Design review of a minibinder against a DUF3168 domain-containing protein

The starting design was a helical minibinder of 70 residues, modelled against a DUF3168 domain-containing protein from Eubacteriales. Every structure here was computed, as was every judgment of whether an edit strengthened, weakened or preserved binding; nothing was measured.

Target sequence: MIDIIPTIADMLADIGTVELQFPDTTADFPVITLSEIANQSDTVLHGAERLSVITVQIDVWDKADTPAVVAEMSARISAVMVSKGFRRIFGQMMPDGELQRKCMRFSAKIDELNHRVYSP

Starting binder sequence: MEKEYVTKEEKYEGAKELLKESGGKNKEIKLLLANFVDDFLPDEEMTKEDFEDVLEAFRKRMKKILEEEQ

Folding the sequences together gives this model.
Amino acid sequence: MIDIIPTIADMLADIGTVELQFPDTTADFPVITLSEIANQSDTVLHGAERLSVITVQIDVWDKADTPAVVAEMSARISAVMVSKGFRRIFGQMMPDGELQRKCMRFSAKIDELNHRVYSP
Amino acid sequence: MEKEYVTKEEKYEGAKELLKESGGKNKEIKLLLANFVDDFLPDEEMTKEDFEDVLEAFRKRMKKILEEEQ
Repeated sequence: MIDIIPTIADMLADIGTVELQFPDTTADFPVITLSEIANQSDTVLHGAERLSVITVQIDVWDKADTPAVVAEMSARISAVMVSKGFRRIFGQMMPDGELQRKCMRFSAKIDELNHRVYSP
Repeated sequence: MEKEYVTKEEKYEGAKELLKESGGKNKEIKLLLANFVDDFLPDEEMTKEDFEDVLEAFRKRMKKILEEEQ
């Protein structure tokens, strides 16, 4: 089973700081948070798992009065994820108190034997 | 009495203006602007003030990309 989270974190590192936890009031903003929310077998051959459907959630957080940073960063993140074979299945601005937030979800099929990523 | 919201037409025009400013040939900028449109076209609650801030952030990113293209 491939853990895709570290790979995604490396893919996004040039865009911003990637964390695996929700920010609190002491965090350095802007920040990207990344989590896997689903990992499901899609295709099984000869009793072995060959393809998995992975869904990840990526949030961009900023402590600001404007959505400008969150919007720009989320578009860059989307471009990277799509270029690597993910399909965005959800995207919504979801401000949270003093924080600007963009919540996105990306899905892909992953070949467990060949380590390939396919759009679902 | 209220905040004016940006229309879908204004979002399209903003993206087209940025593409013209870029010269229209840079692949990274094309992808950036395509994601801008996909992200914001269905969002009906963006104020004009917020949209202008967003558009300026994209313009600044675009200018940095062009400056690195030598």

The binder laid its second and third helices across a helical face of the target. From helix 2, Leu32 and Asn35 rested around target Ala75, Phe40 lay against target Ala71 and Met93, and Asp39 formed salt bridges with target Arg88 and Lys102. On helix 3, Asp50 and Asp53 met the target loop at Thr66 and Pro67, while Val54, Ala57, Phe58 and Arg61 covered the stretch from Pro67 to Arg76. This design was the initial lead, and all edits were made to the binder.

The first variant combined F36V, V54F and R61Y. Phe36 had grazed target Ala75, Val54 had rested on Pro67 and Ala71, and Arg61 had paired with Glu72 while lying near the like charge of Arg76. Benchmarked against the current lead, the variant ranked far lower for predicted binding. It could not be placed confidently on the target. Crowding at position 54 or loss of the salt bridge could have been responsible.

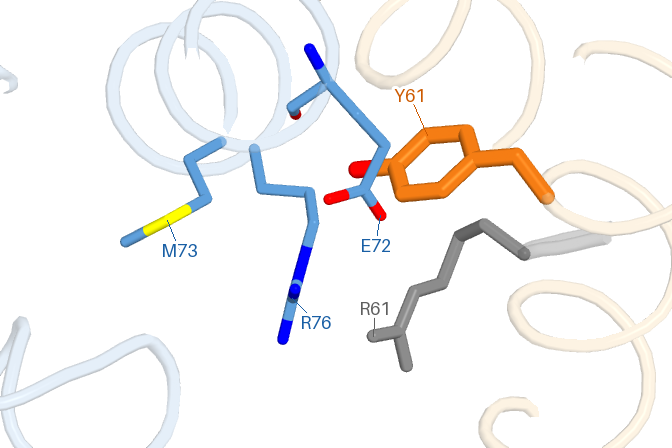
R61Y near target Glu72, Met73 and Arg76, overlaid on the earlier design's pose, with the old side chain gray, the new one orange and target residues blue. Dashes in these pictures mark polar contacts in a single prediction; the text goes by what most predictions agree on, which may be fewer bonds.

Next came D38E, A57S and F58Y. Asp38 had only brushed target Arg88, Ala57 had sat against Ala68 and Glu72, and Phe58 had covered Ala71, Glu72 and Ala75. The binder bearing these edits was predicted to underperform the current lead by a wide margin, and no reliable binding mode emerged. Two edits added hydroxyls over an alanine-rich surface, where they may have shed water without finding partners.

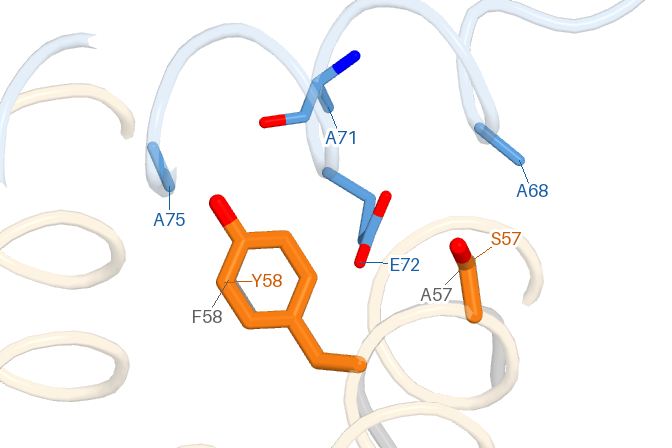
F58Y and A57S with target Ala68, Ala71, Glu72 and Ala75, overlaid on the earlier design's pose.

D38Q and F40Y changed Asp38, at the fringe of target Arg88, and Phe40, which lay on Ala71 and Met93. The predicted affinity conferred by the pair far exceeded that of the current lead, and both edits were carried forward. Gln38 hydrogen-bonded to Arg88, and Tyr40 kept the ring's packing while adding a hydrogen bond to Lys102. Binder Asn35 lost touch with target Ser78, and Phe58 with Glu72. The gain probably came from engaging the two basic residues already held by Asp39, though neither edit was tested alone.

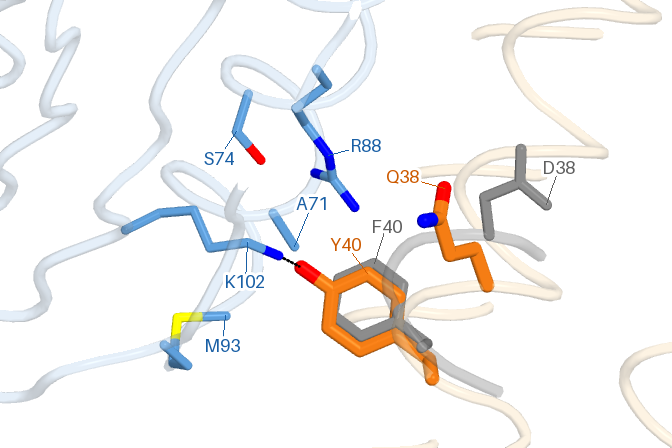
F40Y and D38Q with target Ala71, Ser74, Arg88, Met93 and Lys102.

D39A and D50L replaced two aspartates, one bridging target Arg88 and Lys102, the other resting on Pro67. As a result, predicted affinity fell sharply, and the model found no convincing complex. Alanine cannot pair with either positive charge, which was the simplest explanation, although the leucine may have contributed.

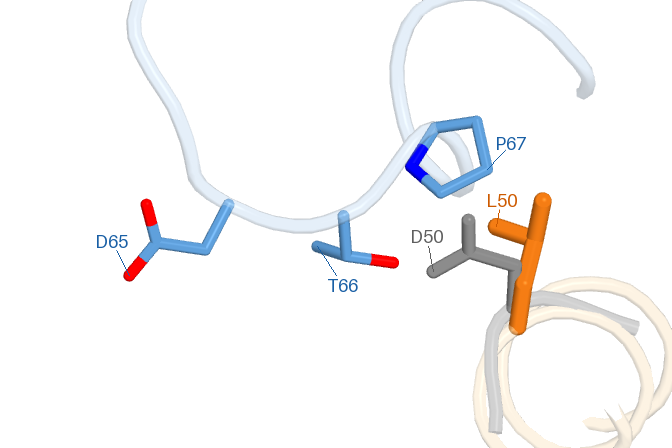
D50L beside target Asp65, Thr66 and Pro67, overlaid on the earlier design's pose.

Another variant made D39N, D50T and A57V, altering the same aspartates and the alanine facing target Ala68 and Glu72. Against the current lead, it ranked far lower for predicted binding and had no dependable placement. Asparagine keeps roughly the shape of aspartate without its charge, so the result was consistent with a need for an acid at 39. A branched valine could also have crowded position 57.

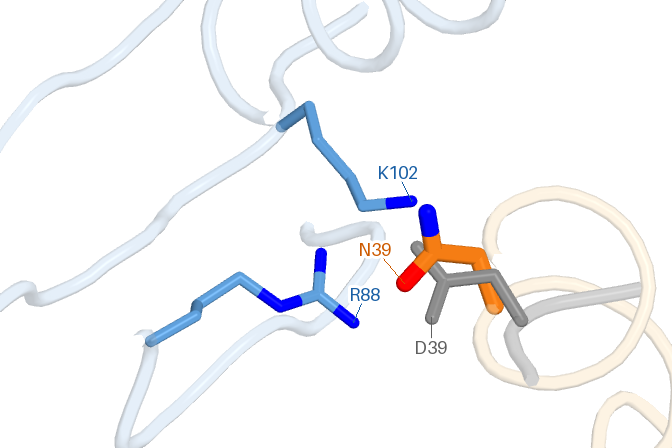
D39N with target Arg88 and Lys102, overlaid on the earlier design's pose.

A57M, F58L and R61K reworked helix 3, where Ala57 touched target Ala68 and Glu72, Phe58 covered Ala71 and Ala75, and Arg61 paired with Glu72 beside Arg76. The binder bearing them fell far short of the current lead in the prediction, leaving its position on the target uncertain. Lysine preserved the charge, so shape seemed the likelier problem, with a long chain replacing a methyl and a broad ring removed next door.

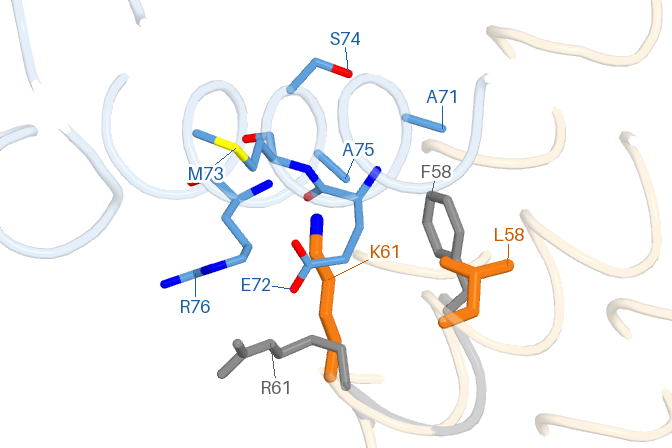
R61K and F58L along target residues Ala71 to Arg76, overlaid on the earlier design's pose.

D50S and V54A shortened the two side chains resting on target Pro67, of which Val54 also reached Ala71. The expected affinity trailed that of the current lead by a long way, and no trustworthy complex was obtained. Trimming both may have left the proline's nonpolar ring poorly covered.

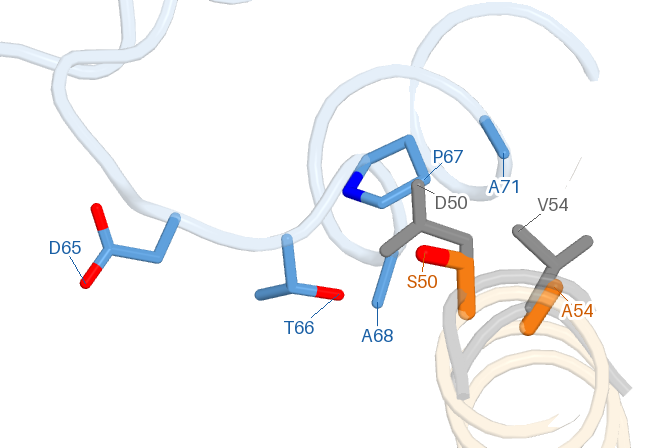
V54A and D50S with target Asp65, Thr66, Pro67, Ala68 and Ala71, overlaid on the earlier design's pose.

Q38F and Y40F put phenylalanine in place of the residues that hydrogen-bonded to target Arg88 and Lys102. With these edits, predicted affinity dropped steeply. Phe38 made no lasting contact, and Phe40 only skimmed Ala71 and Met93. New contacts from binder Glu44 to target Met93, Met46 to Pro67 and Phe58 to Glu72 did not compensate. The loss supported the idea that this basic patch rewarded polar partners.

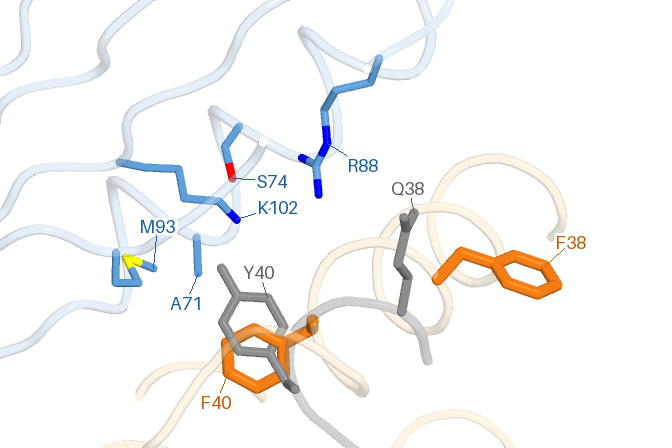
Y40F and Q38F with target Ala71, Ser74, Arg88, Met93 and Lys102.

Y40E and A57P replaced the tyrosine that touched target Ala71, Met93 and Lys102, and the alanine facing Ala68 and Glu72. Compared with the current lead, the variant ranked far lower in computed binding, without a credible docked arrangement. Glutamate might have suited the lysine but offered no ring for packing, and proline probably disturbed helix 3.

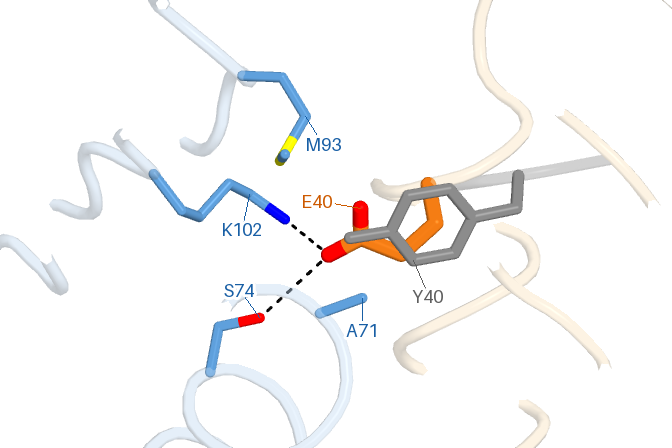
Y40E with target Ala71, Ser74, Met93 and Lys102.

D50E and V54L each added a carbon to a residue lying on target Pro67, with Val54 also meeting Ala71. The resulting binder was predicted to perform far below the current lead and did not settle into a well-defined complex. Both edits preserved chemical character, suggesting that reach or branching mattered around the proline.

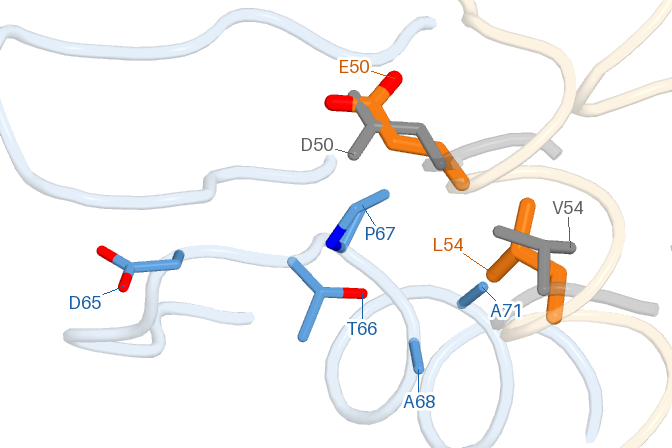
V54L and D50E with target Asp65, Thr66, Pro67, Ala68 and Ala71.

N35A and D53A cut back Asn35, which rested on target Ala75, and Asp53, which packed against and hydrogen-bonded to Thr66. The modelled affinity lagged far behind that of the current lead, and the binder's placement was unresolved. Removing contacts from both helices at once may have been too costly, but the two effects could not be separated.

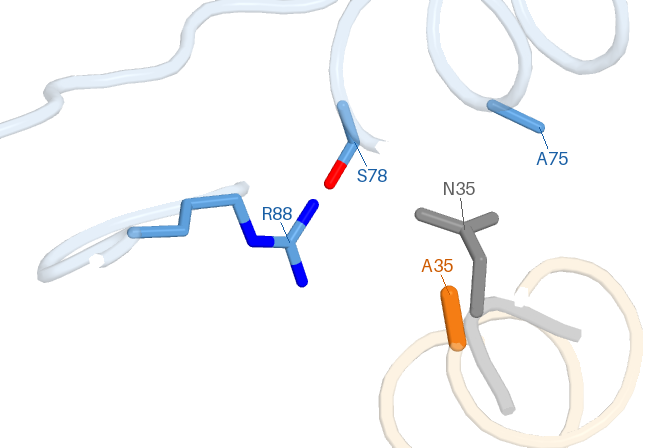
N35A with target Ala75, Ser78 and Arg88, overlaid on the earlier design's pose.

Q38W and Y40V changed the glutamine bonded to target Arg88 and the tyrosine spanning Ala71, Met93 and Lys102. In consequence, predicted affinity decreased greatly, and no binding mode could be trusted. Valine lacks both the reach and the hydroxyl of tyrosine, while tryptophan was probably a poor substitute for an amide beside arginine.

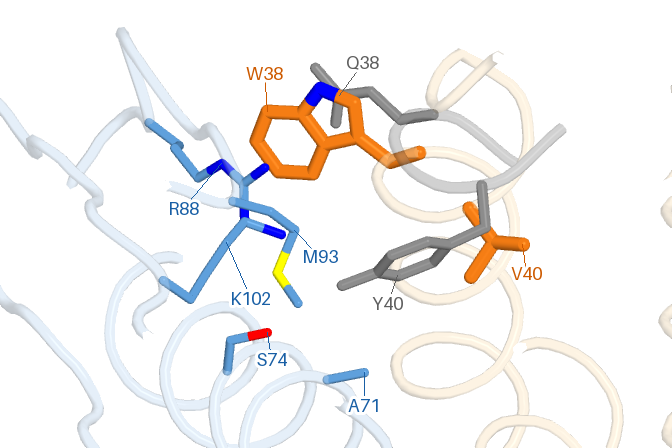
Q38W and Y40V with target Ala71, Ser74, Arg88, Met93 and Lys102.

T47L, D53A and V54I came together. Thr47 lay in a loop without regular target contact, Asp53 was bonded to target Thr66, and Val54 sat on Pro67 and Ala71. Set against the current lead, this variant ranked higher for predicted binding, and all three edits were kept. Leu47 stayed clear of the target, Ala53 lightly touched Thr66 and Ala68, and Ile54 kept valine's partners. Isoleucine may have filled the space better while retaining valine's branching near the backbone, and alanine may have steadied the helix. No edit could be credited alone, but the bond to Thr66 was dispensable here.

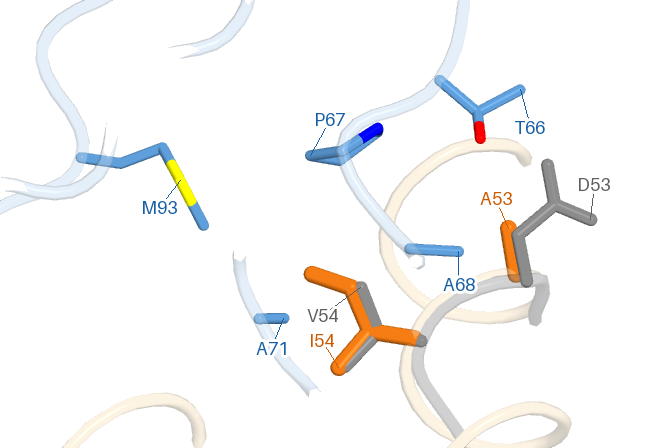
V54I and D53A with target Thr66, Pro67, Ala68, Ala71 and Met93.

L19Y, D43N and E67K altered binder residues in helix 1, a loop and helix 3, none in sustained contact with the target. The binder bearing them was predicted to underperform the current lead badly, with no secure placement. The contacts did not explain this; an effect on the binder's own fold or charge was possible.

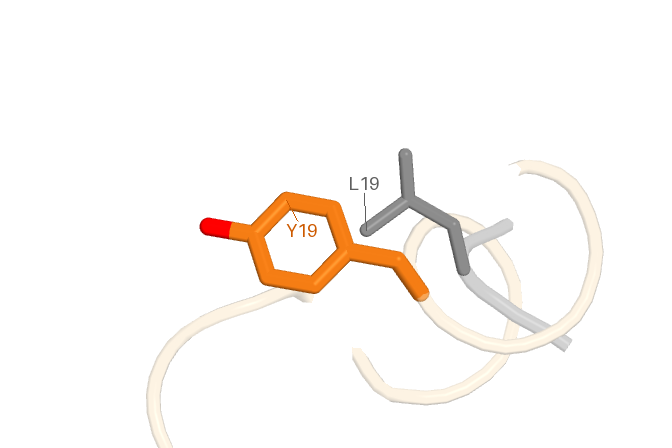
L19Y, with no target residue close enough to be drawn.

L31F and D50E enlarged Leu31, which in the current lead lay on target Ala79, and Asp50, which lay on Pro67. The computed affinity fell well below that of the current lead, a large loss that left no clear complex. Every replacement of Asp50 had now accompanied such a loss, always with other edits, so a bulky ring against Ala79 remained a possible cause too.

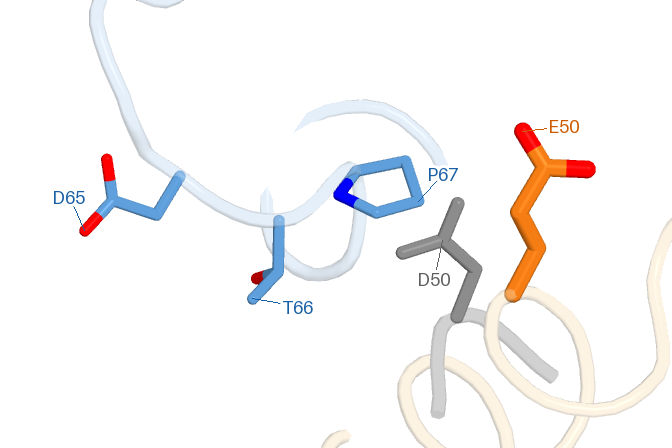
D50E with target Asp65, Thr66 and Pro67.

Q38D and I54V restored two starting residues. In the current lead, Gln38 only brushed target Arg88, and Ile54 covered Pro67 and Ala71. As a result of the reversions, predicted affinity decreased. Both positions kept the same partners, but binder Leu32 lost contact with target Arg76, and Ala57 with Glu72. The shorter side chains may have let the binder seat less snugly.

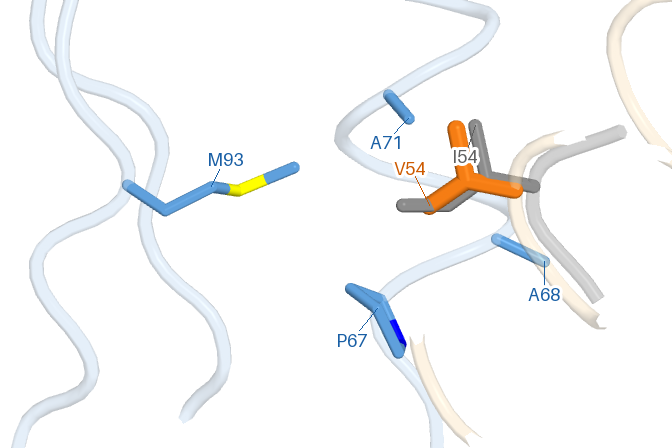
I54V with target Pro67, Ala68, Ala71 and Met93.

L32Y, Y40F and I54V changed the leucine on target Ala75 and Arg76, the tyrosine bonded to Lys102, and the isoleucine on Pro67 and Ala71. Benchmarked against the current lead, the variant ranked far lower for predicted binding and could not be positioned with confidence. Phe40 and Val54 had both allowed a complex in the starting design, which cast suspicion on the bulk of Tyr32, on top of the missing hydroxyl at 40.

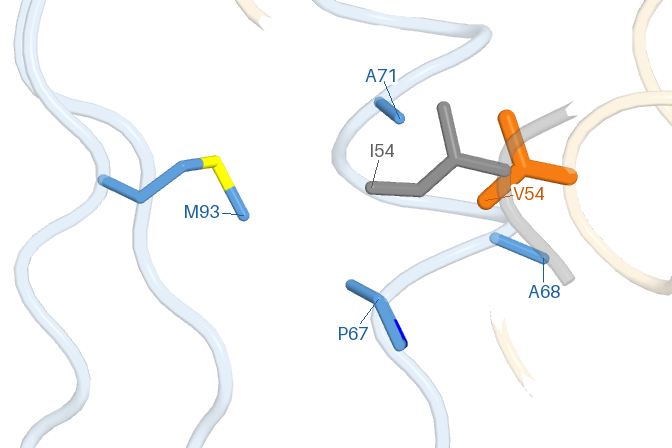
I54V in this variant, with target Pro67, Ala68, Ala71 and Met93.

L31M, N35A and P42G changed Leu31 on target Ala79, Asn35 on Ala75, and Pro42, a loop residue with no persistent contact. The binder bearing these edits was predicted to underperform the current lead. Met31 and Ala35 kept the same partners, and Phe58 regained contact with target Glu72. The contacts did not account for the decline, though a smaller side chain at 35 or a floppier loop might have.

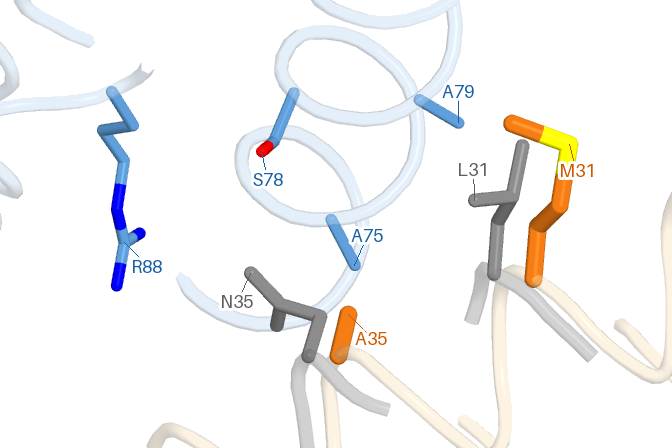
L31M and N35A with target Ala75, Ser78, Ala79 and Arg88.

The best design overall therefore carried D38Q, F40Y, T47L, D53A and V54I. Its predicted binding was far better than that of the start, and its interface was modelled with confidence.

Final binder sequence: MEKEYVTKEEKYEGAKELLKESGGKNKEIKLLLANFVQDYLPDEEMLKEDFEAILEAFRKRMKKILEEEQ

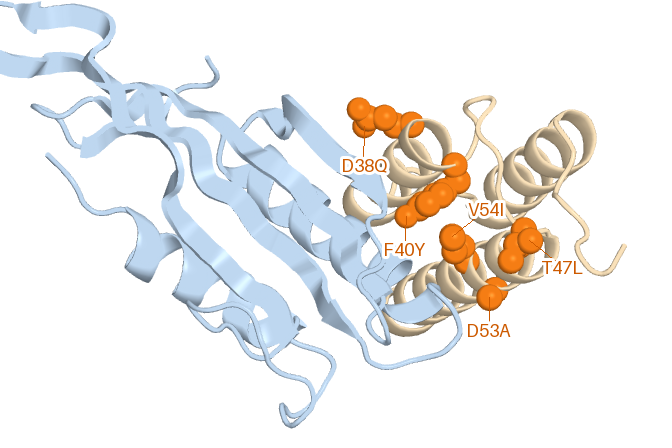
The whole final complex, with the target pale blue, the binder pale orange and side chains that differ from the start as orange spheres.

On this target, the predictions favored polar partners for the basic patch and closely sized packing over the helical face. At the patch, they favored an acid at binder position 39 for target Arg88 and Lys102, and a tyrosine at 40 to cover Ala71 and Met93 while bonding to Lys102. Glutamine at 38 belonged to the best designs, although its bond to Arg88 did not persist. Along the helical face, they favored isoleucine at 54 over target Pro67 and Ala71, alanine at 57 against Ala68 and Glu72, phenylalanine at 58 over Ala71 and Ala75, and arginine at 61 paired with Glu72. Leucines at 31 and 32 and asparagine at 35 covered the end around target Ala75, Arg76 and Ala79. Aspartate at 50 was best left against Pro67, whereas position 53 could do without its hydrogen bond.

The predictions argued against neutralizing position 39, removing the ring or hydroxyl at 40, enlarging 57, and placing aromatics at 31, 32, 38 or 54. Even edits away from the interface were not safe. Because every variant combined edits, these preferences remained inferences from groups of changes.